Side-chain recognition between a minibinder and caltractin

The target was caltractin from Chamydomonadales, possibly a single domain of it.

Target sequence: MTAKMGERDSREEIIKAFRLFDDDGSGTITLKDLRRVAKELGENLTDEELQEMIDEADRDGDGEINEEEFIRIMKKTSLF

Starting minibinder: GPPSESLEERVERISKKLDRLFERAEKEGEYNLEEIFEYIIELIRVVENSPEATEKHYKKVAKYFLRHWRLIRIYDRLQAQQ

All structures and binding changes described here were computed, not observed in experiments.

The first variant changed binder arginine 45 to lysine, tyrosine 58 to leucine and arginine 70 to isoleucine. It was predicted to bind worse than the starting design, which remained the parent, the best design so far. In helix 2, Lys45 lost arginine's salt bridge to target Glu13. In helix 3, Leu58 still touched target Leu20, while Ile70 kept target Leu45 but lost Met53. New salt bridges elsewhere apparently did not compensate.

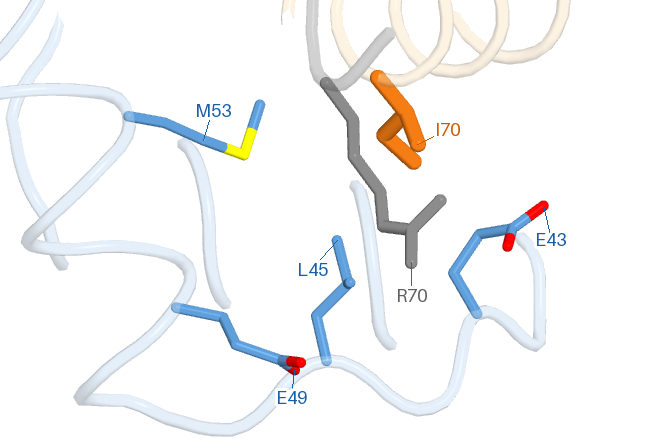
Arginine 70 to isoleucine near target Leu45 and Met53, with the old side chain gray, the new one orange and target residues blue. Throughout, dashed lines are the polar contacts of just the one model drawn; the discussion ignores those that don't recur across predictions.

Mutating leucine 66 to lysine, in helix 3, made predicted affinity fall sharply. The leucine had lain against target Phe21, Ala38, Glu43 and Leu45, and without it no reliable complex could be modelled. Burying a charge in this mostly nonpolar site was probably too costly.

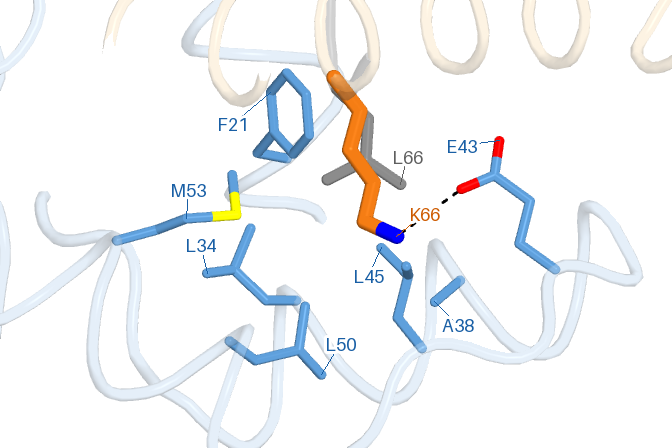
Leucine 66 to lysine among target Phe21, Ala38, Glu43 and Leu45.

With phenylalanine 65 to tyrosine, arginine 67 to tyrosine and arginine 70 to histidine, all in helix 3, the modelled interface deteriorated greatly. Tyr65 and His70 kept their predecessors' neighbours, and Tyr67 gained a hydrogen bond to target Glu43, but binder Glu48 lost its salt bridge to target Lys16. Tyr65's hydroxyl may have been unwelcome beside target Ala17, Phe21 and Met74, though it was not tested alone.

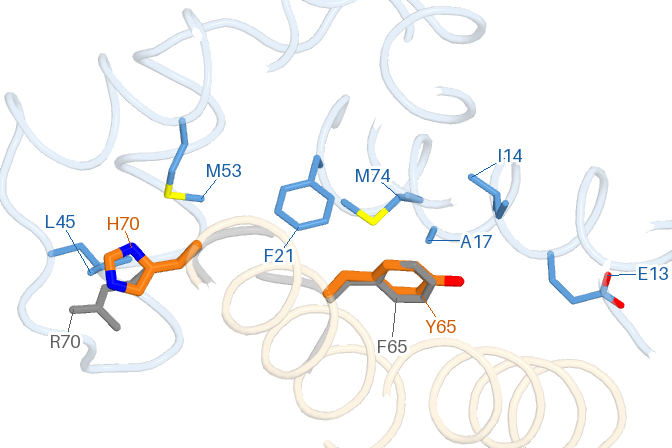
Phenylalanine 65 to tyrosine and arginine 70 to histidine, with target Ala17, Phe21, Met74, Leu45 and Met53.

A variant combining phenylalanine 37 to leucine and isoleucine 72 to methionine ranked worse. From helix 2, the phenylalanine had covered target Ser10, Ile14 and Met74, whereas leucine only grazed Met74 and Thr77. Met72 added a contact with target Met74, which may not have made up for the missing ring.

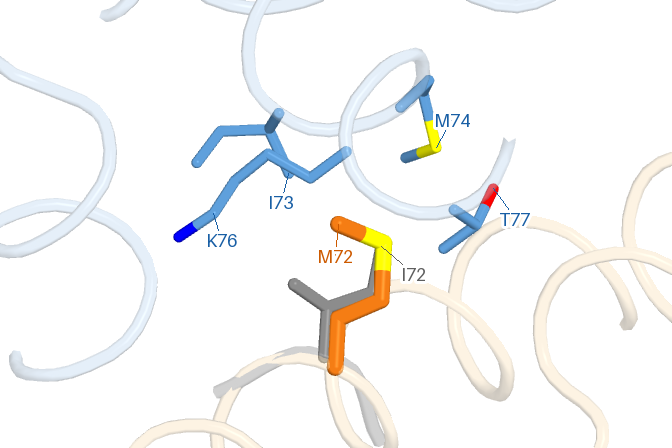
Isoleucine 72 to methionine beside target Ile73, Met74 and Thr77.

Glutamate 34 to proline, together with tyrosine 58 to histidine, left predicted affinity about the same, and the parent was kept. Position 34, in helix 2, only brushed target Thr77 before and after, and His58 took over the contact with target Leu20. The salt bridge from binder Glu48 to target Lys16 disappeared without evident cost.

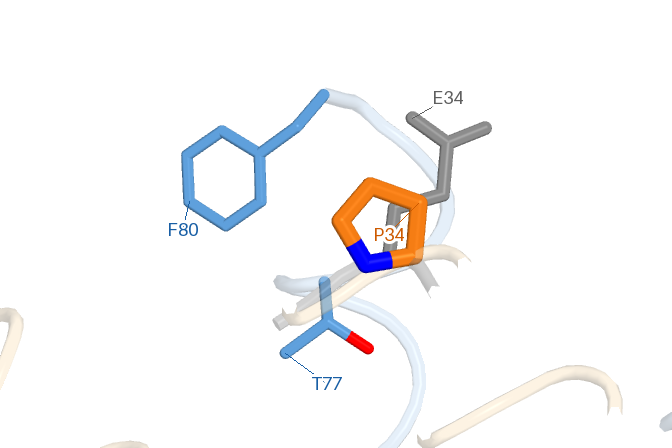
Glutamate 34 to proline near target Thr77 and Phe80.

The mutation of alanine 62 to leucine was predicted to improve binding, and this variant became the parent. From helix 3, the alanine had reached only target Leu20, while leucine also met Phe21 and Val37. The longer side chain probably filled hydrophobic space that a methyl group had left empty.

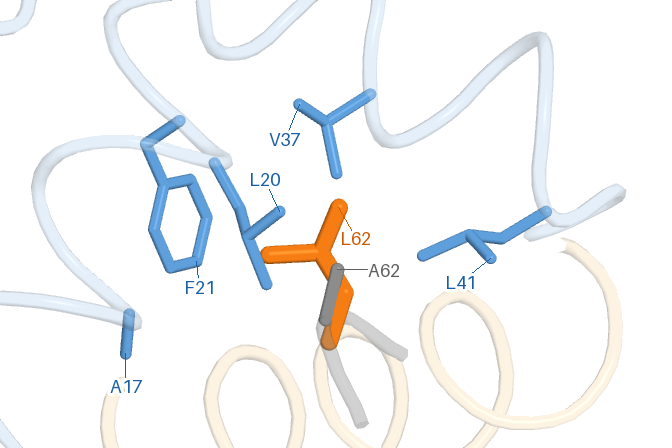
Alanine 62 to leucine against target Leu20, Phe21 and Val37.

Changing valine 46 to alanine made no appreciable difference to predicted binding and was not retained. Neither side chain at this helix 2 position made lasting contact with the target.

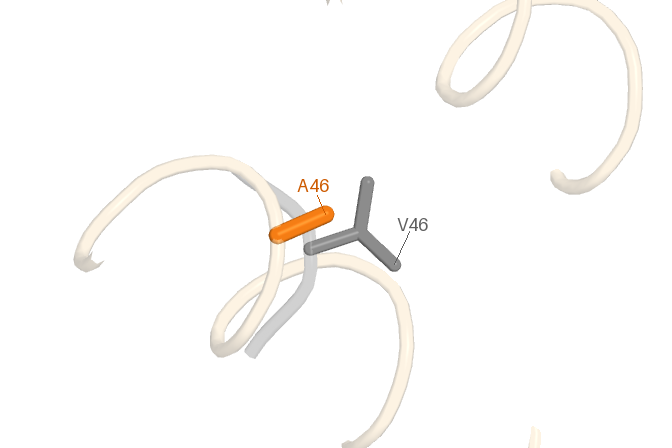
Valine 46 to alanine, with no target residue close enough to be drawn.

The next variant carried glutamate 34 to isoleucine, isoleucine 41 to histidine and phenylalanine 65 to tyrosine, and it ranked far worse. In helix 2, Ile34 gained contact with target Phe80 and His41 formed a hydrogen bond to target Glu13, while Tyr65 kept phenylalanine's neighbours. These contacts did not explain the decline. Tyr65 had now appeared in two poor variants, which suggested, without proving, a penalty for burying its hydroxyl.

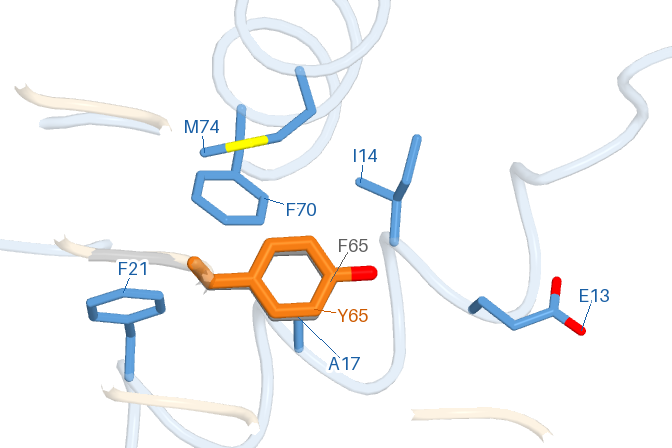
Phenylalanine 65 to tyrosine near target Ala17, Phe21 and Met74.

Lysine 59 to histidine, leucine 62 to phenylalanine and arginine 73 to threonine together increased predicted affinity, and all three entered the parent. Along helix 3, His59 stayed against target Leu41, and Phe62 kept target Leu20 while trading Phe21 and Val37 for Ala17 and Leu41. Thr73 gave up a salt bridge to target Glu52 but lay against Glu52, Met53 and Glu56. The gain could not be assigned to any one mutation.

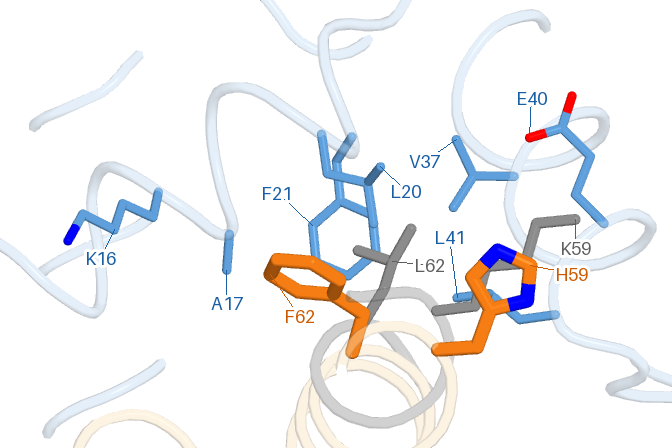
Leucine 62 to phenylalanine and lysine 59 to histidine, with target Ala17, Leu20 and Leu41.

When leucine 33 was mutated to aspartate, the variant was predicted to bind much worse. The leucine, in helix 2, had only skimmed target Lys76, Thr77 and Ser78. Aspartate touched Thr77 and hydrogen-bonded to the Ser78 backbone, while binder Phe65 shifted from target Phe21 to Met74. So large a loss was not obvious from the contacts; the charge may have been poorly solvated or disturbed the binder's own packing.

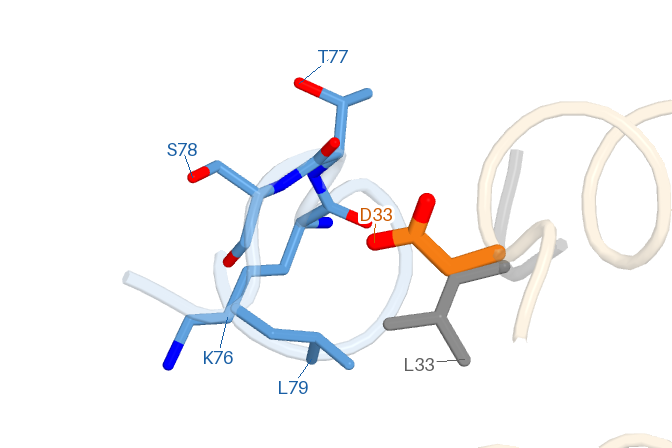
Leucine 33 to aspartate beside target Lys76, Thr77 and Ser78.

Phenylalanine 62 to tryptophan, paired with threonine 73 to isoleucine, caused a large decrease in predicted affinity. Trp62 reached the same target residues as phenylalanine, Ile73 lost target Glu52, and binder Leu66 came away from target Glu43 and Leu45. The bulky indole may have wedged helix 3 out of position, although Ile73 could also have contributed.

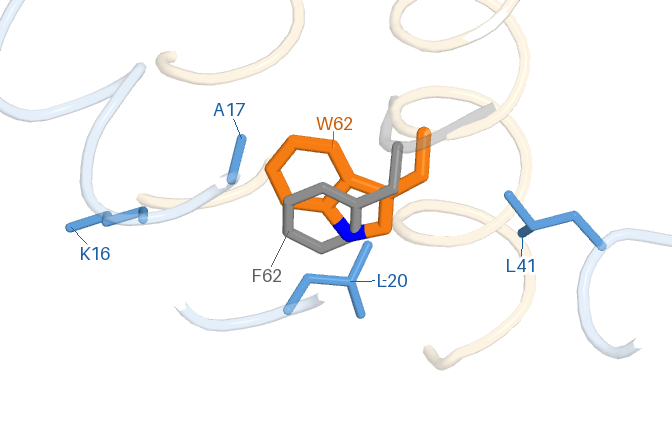
Phenylalanine 62 to tryptophan near target Ala17, Leu20 and Leu41.

With phenylalanine 62 to leucine and isoleucine 72 to valine, the modelled interface improved, giving a new parent. Leu62 let go of target Ala17 but recovered Phe21 and Val37 while holding Leu20 and Leu41. Val72 kept isoleucine's contacts with target Ile73 and Lys76, and binder Trp69 gained target Ile73. The two smaller side chains may have let helix 3 settle more snugly, but their effects were not separated.

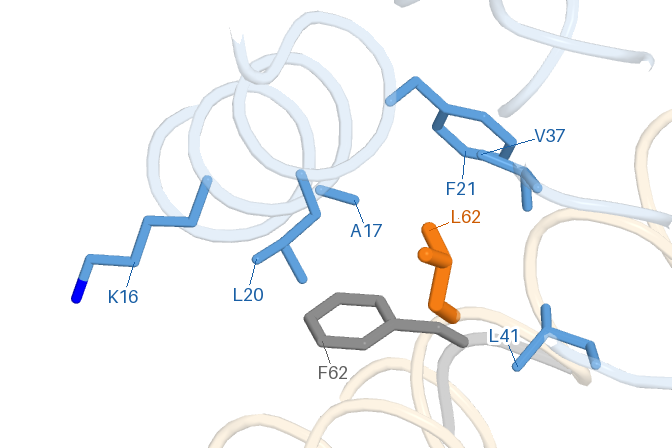
Phenylalanine 62 to leucine among target Leu20, Phe21, Val37 and Leu41.

A variant with tyrosine 58 to phenylalanine ranked level with the parent, which stayed in place. Either ring made only glancing contact with target Leu20, so the hydroxyl seemed dispensable at this edge of the interface.

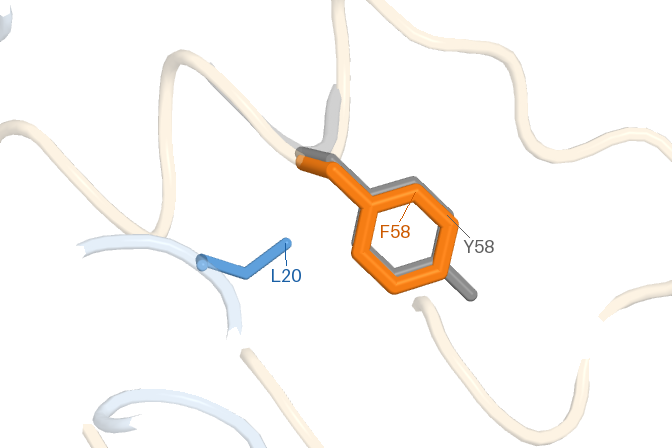
Tyrosine 58 to phenylalanine beside target Leu20.

Glutamate 48 to alanine, lysine 63 to arginine and arginine 70 to glutamate had little net effect on predicted binding and were not carried forward. Ala48 shed both a salt bridge to target Lys16 and an unfavorable approach to Glu13. Arg63 kept the bridge to target Glu43 and added a hydrogen bond to the Leu41 backbone. Glu70 lost bridges to target Glu49 and Glu52 and put like charge near Glu49. Either the changes offset one another or these charge pairs, competing with water, were worth little.

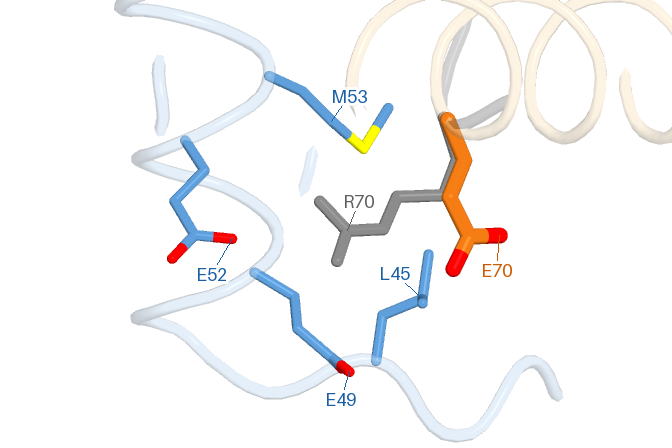
Arginine 70 to glutamate near target Glu49, Glu52 and Met53.

Predicted affinity decreased with leucine 62 to asparagine and phenylalanine 65 to glutamine. Asn62 lost target Phe21 and Val37, and Gln65 lost Phe21 and Met74, keeping only Ala17. Amides are costly to strip of water, and they probably covered this nonpolar surface poorly.

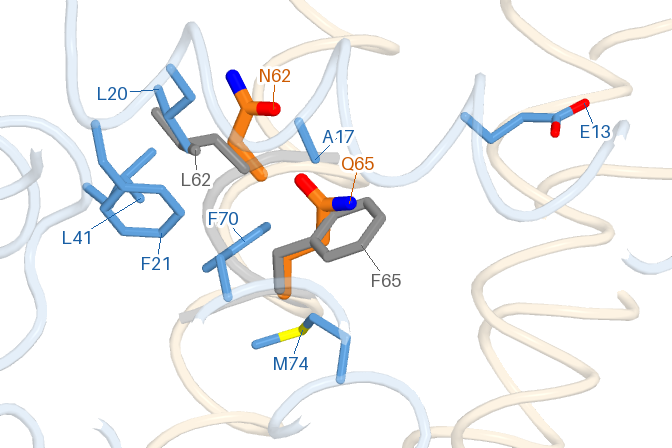
Leucine 62 to asparagine and phenylalanine 65 to glutamine, with target Ala17, Leu20, Phe21 and Met74.

The single mutation of valine 72 to tryptophan ranked far below the parent. The indole kept target Ile73 and Lys76 and reached Glu56, but hydrogen bonds from binder Tyr31 and His68 to target Ser78 and Met74, respectively, were lost, as was binder Leu33's contact with Ser78. Its bulk probably displaced the target's C-terminal segment.

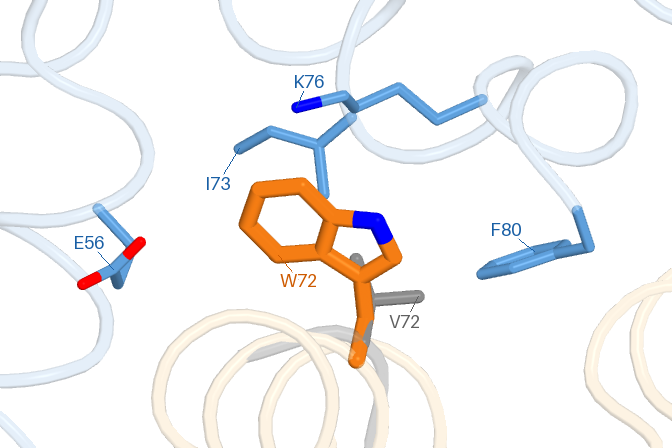
Valine 72 to tryptophan beside target Glu56, Ile73 and Lys76.

Combining phenylalanine 65 to valine with leucine 66 to methionine left the modelled interface about as good, and the parent was unchanged. Val65 exchanged target Ala17 for Phe70 while keeping Phe21 and Met74. Met66 left target Glu43 and extended to Leu34 and Val37. In this pairing at least, hydrophobic character seemed to matter more than exact shape.

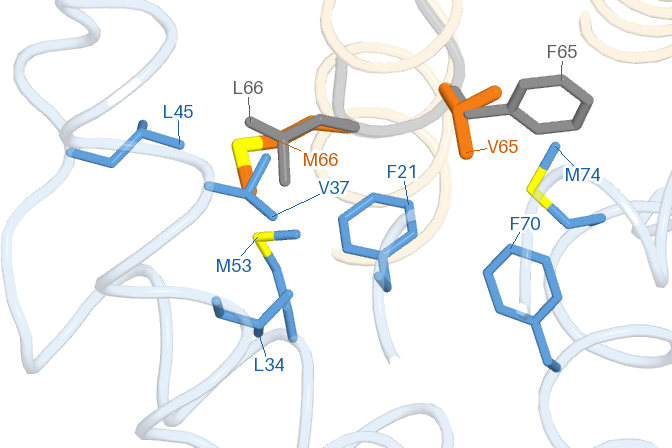
Leucine 66 to methionine and phenylalanine 65 to valine, with target Phe21, Leu34, Val37 and Phe70.

Leucine 62 to isoleucine with arginine 77 to lysine was predicted to bind about as well as the parent and was not adopted. Ile62 lost target Val37 but held Leu20, Phe21 and Leu41, and Lys77, in helix 3, preserved the salt bridge to target Glu52. Both mutations conserved the chemistry of their sites.

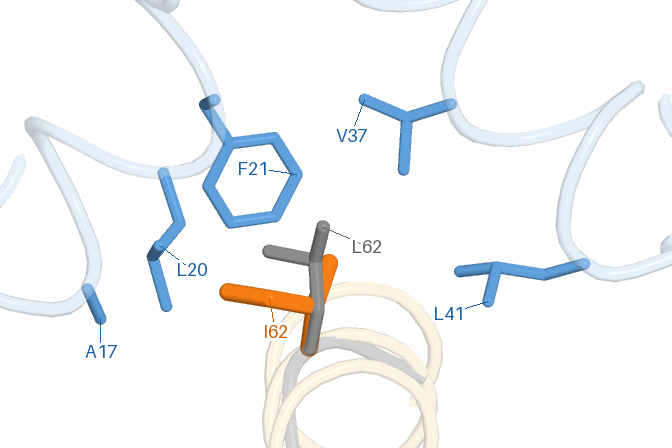
Leucine 62 to isoleucine among target Leu20, Phe21, Val37 and Leu41.

The best design overall was the last parent, which carried lysine 59 to histidine, alanine 62 to leucine, isoleucine 72 to valine and arginine 73 to threonine. It was predicted to bind far better than the start, with a confidently modelled interface.

Final minibinder: GPPSESLEERVERISKKLDRLFERAEKEGEYNLEEIFEYIIELIRVVENSPEATEKHYHKVLKYFLRHWRLVTIYDRLQAQQ

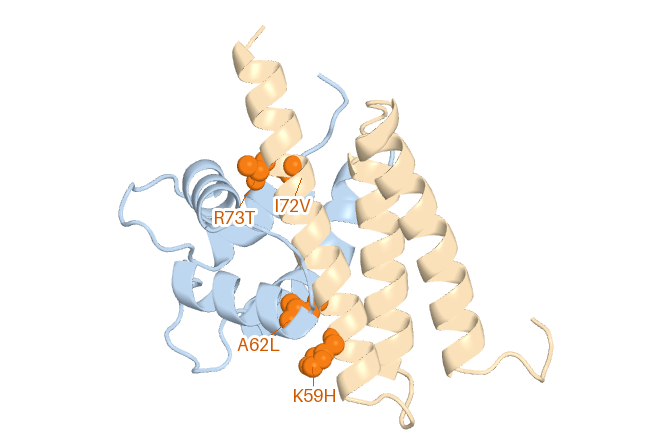
The final complex, with the target pale blue, the binder pale orange and side chains that differ from the start as orange spheres.

The predictions favored a hydrophobic face on binder helix 3, built on positions 62, 65, 66 and 69. Position 62 suited leucine or isoleucine against target Leu20, Phe21 and Leu41, with phenylalanine also accommodated. Positions 65 and 66 accepted phenylalanine with leucine, or valine with methionine. Trp69, never varied, sat among target Leu34, Met53, Ile65, Phe70 and Met74 and hydrogen-bonded to the Met53 backbone. Compact valine at 72 and threonine at 73 belonged to improved variants, while Phe37 and Leu33 on helix 2 appeared worth keeping.

At the rim, basic binder residues at 45, 63, 70 and 77 paired with target glutamates, but added polar contacts did not reliably raise predicted affinity, and positions 46 and 58 were tolerant. The predictions argued most clearly against lysine at 66, aspartate at 33 and tryptophan at 72. On the weaker evidence of combined mutations, they also disfavored tryptophan or asparagine at 62 and tyrosine or glutamine at 65.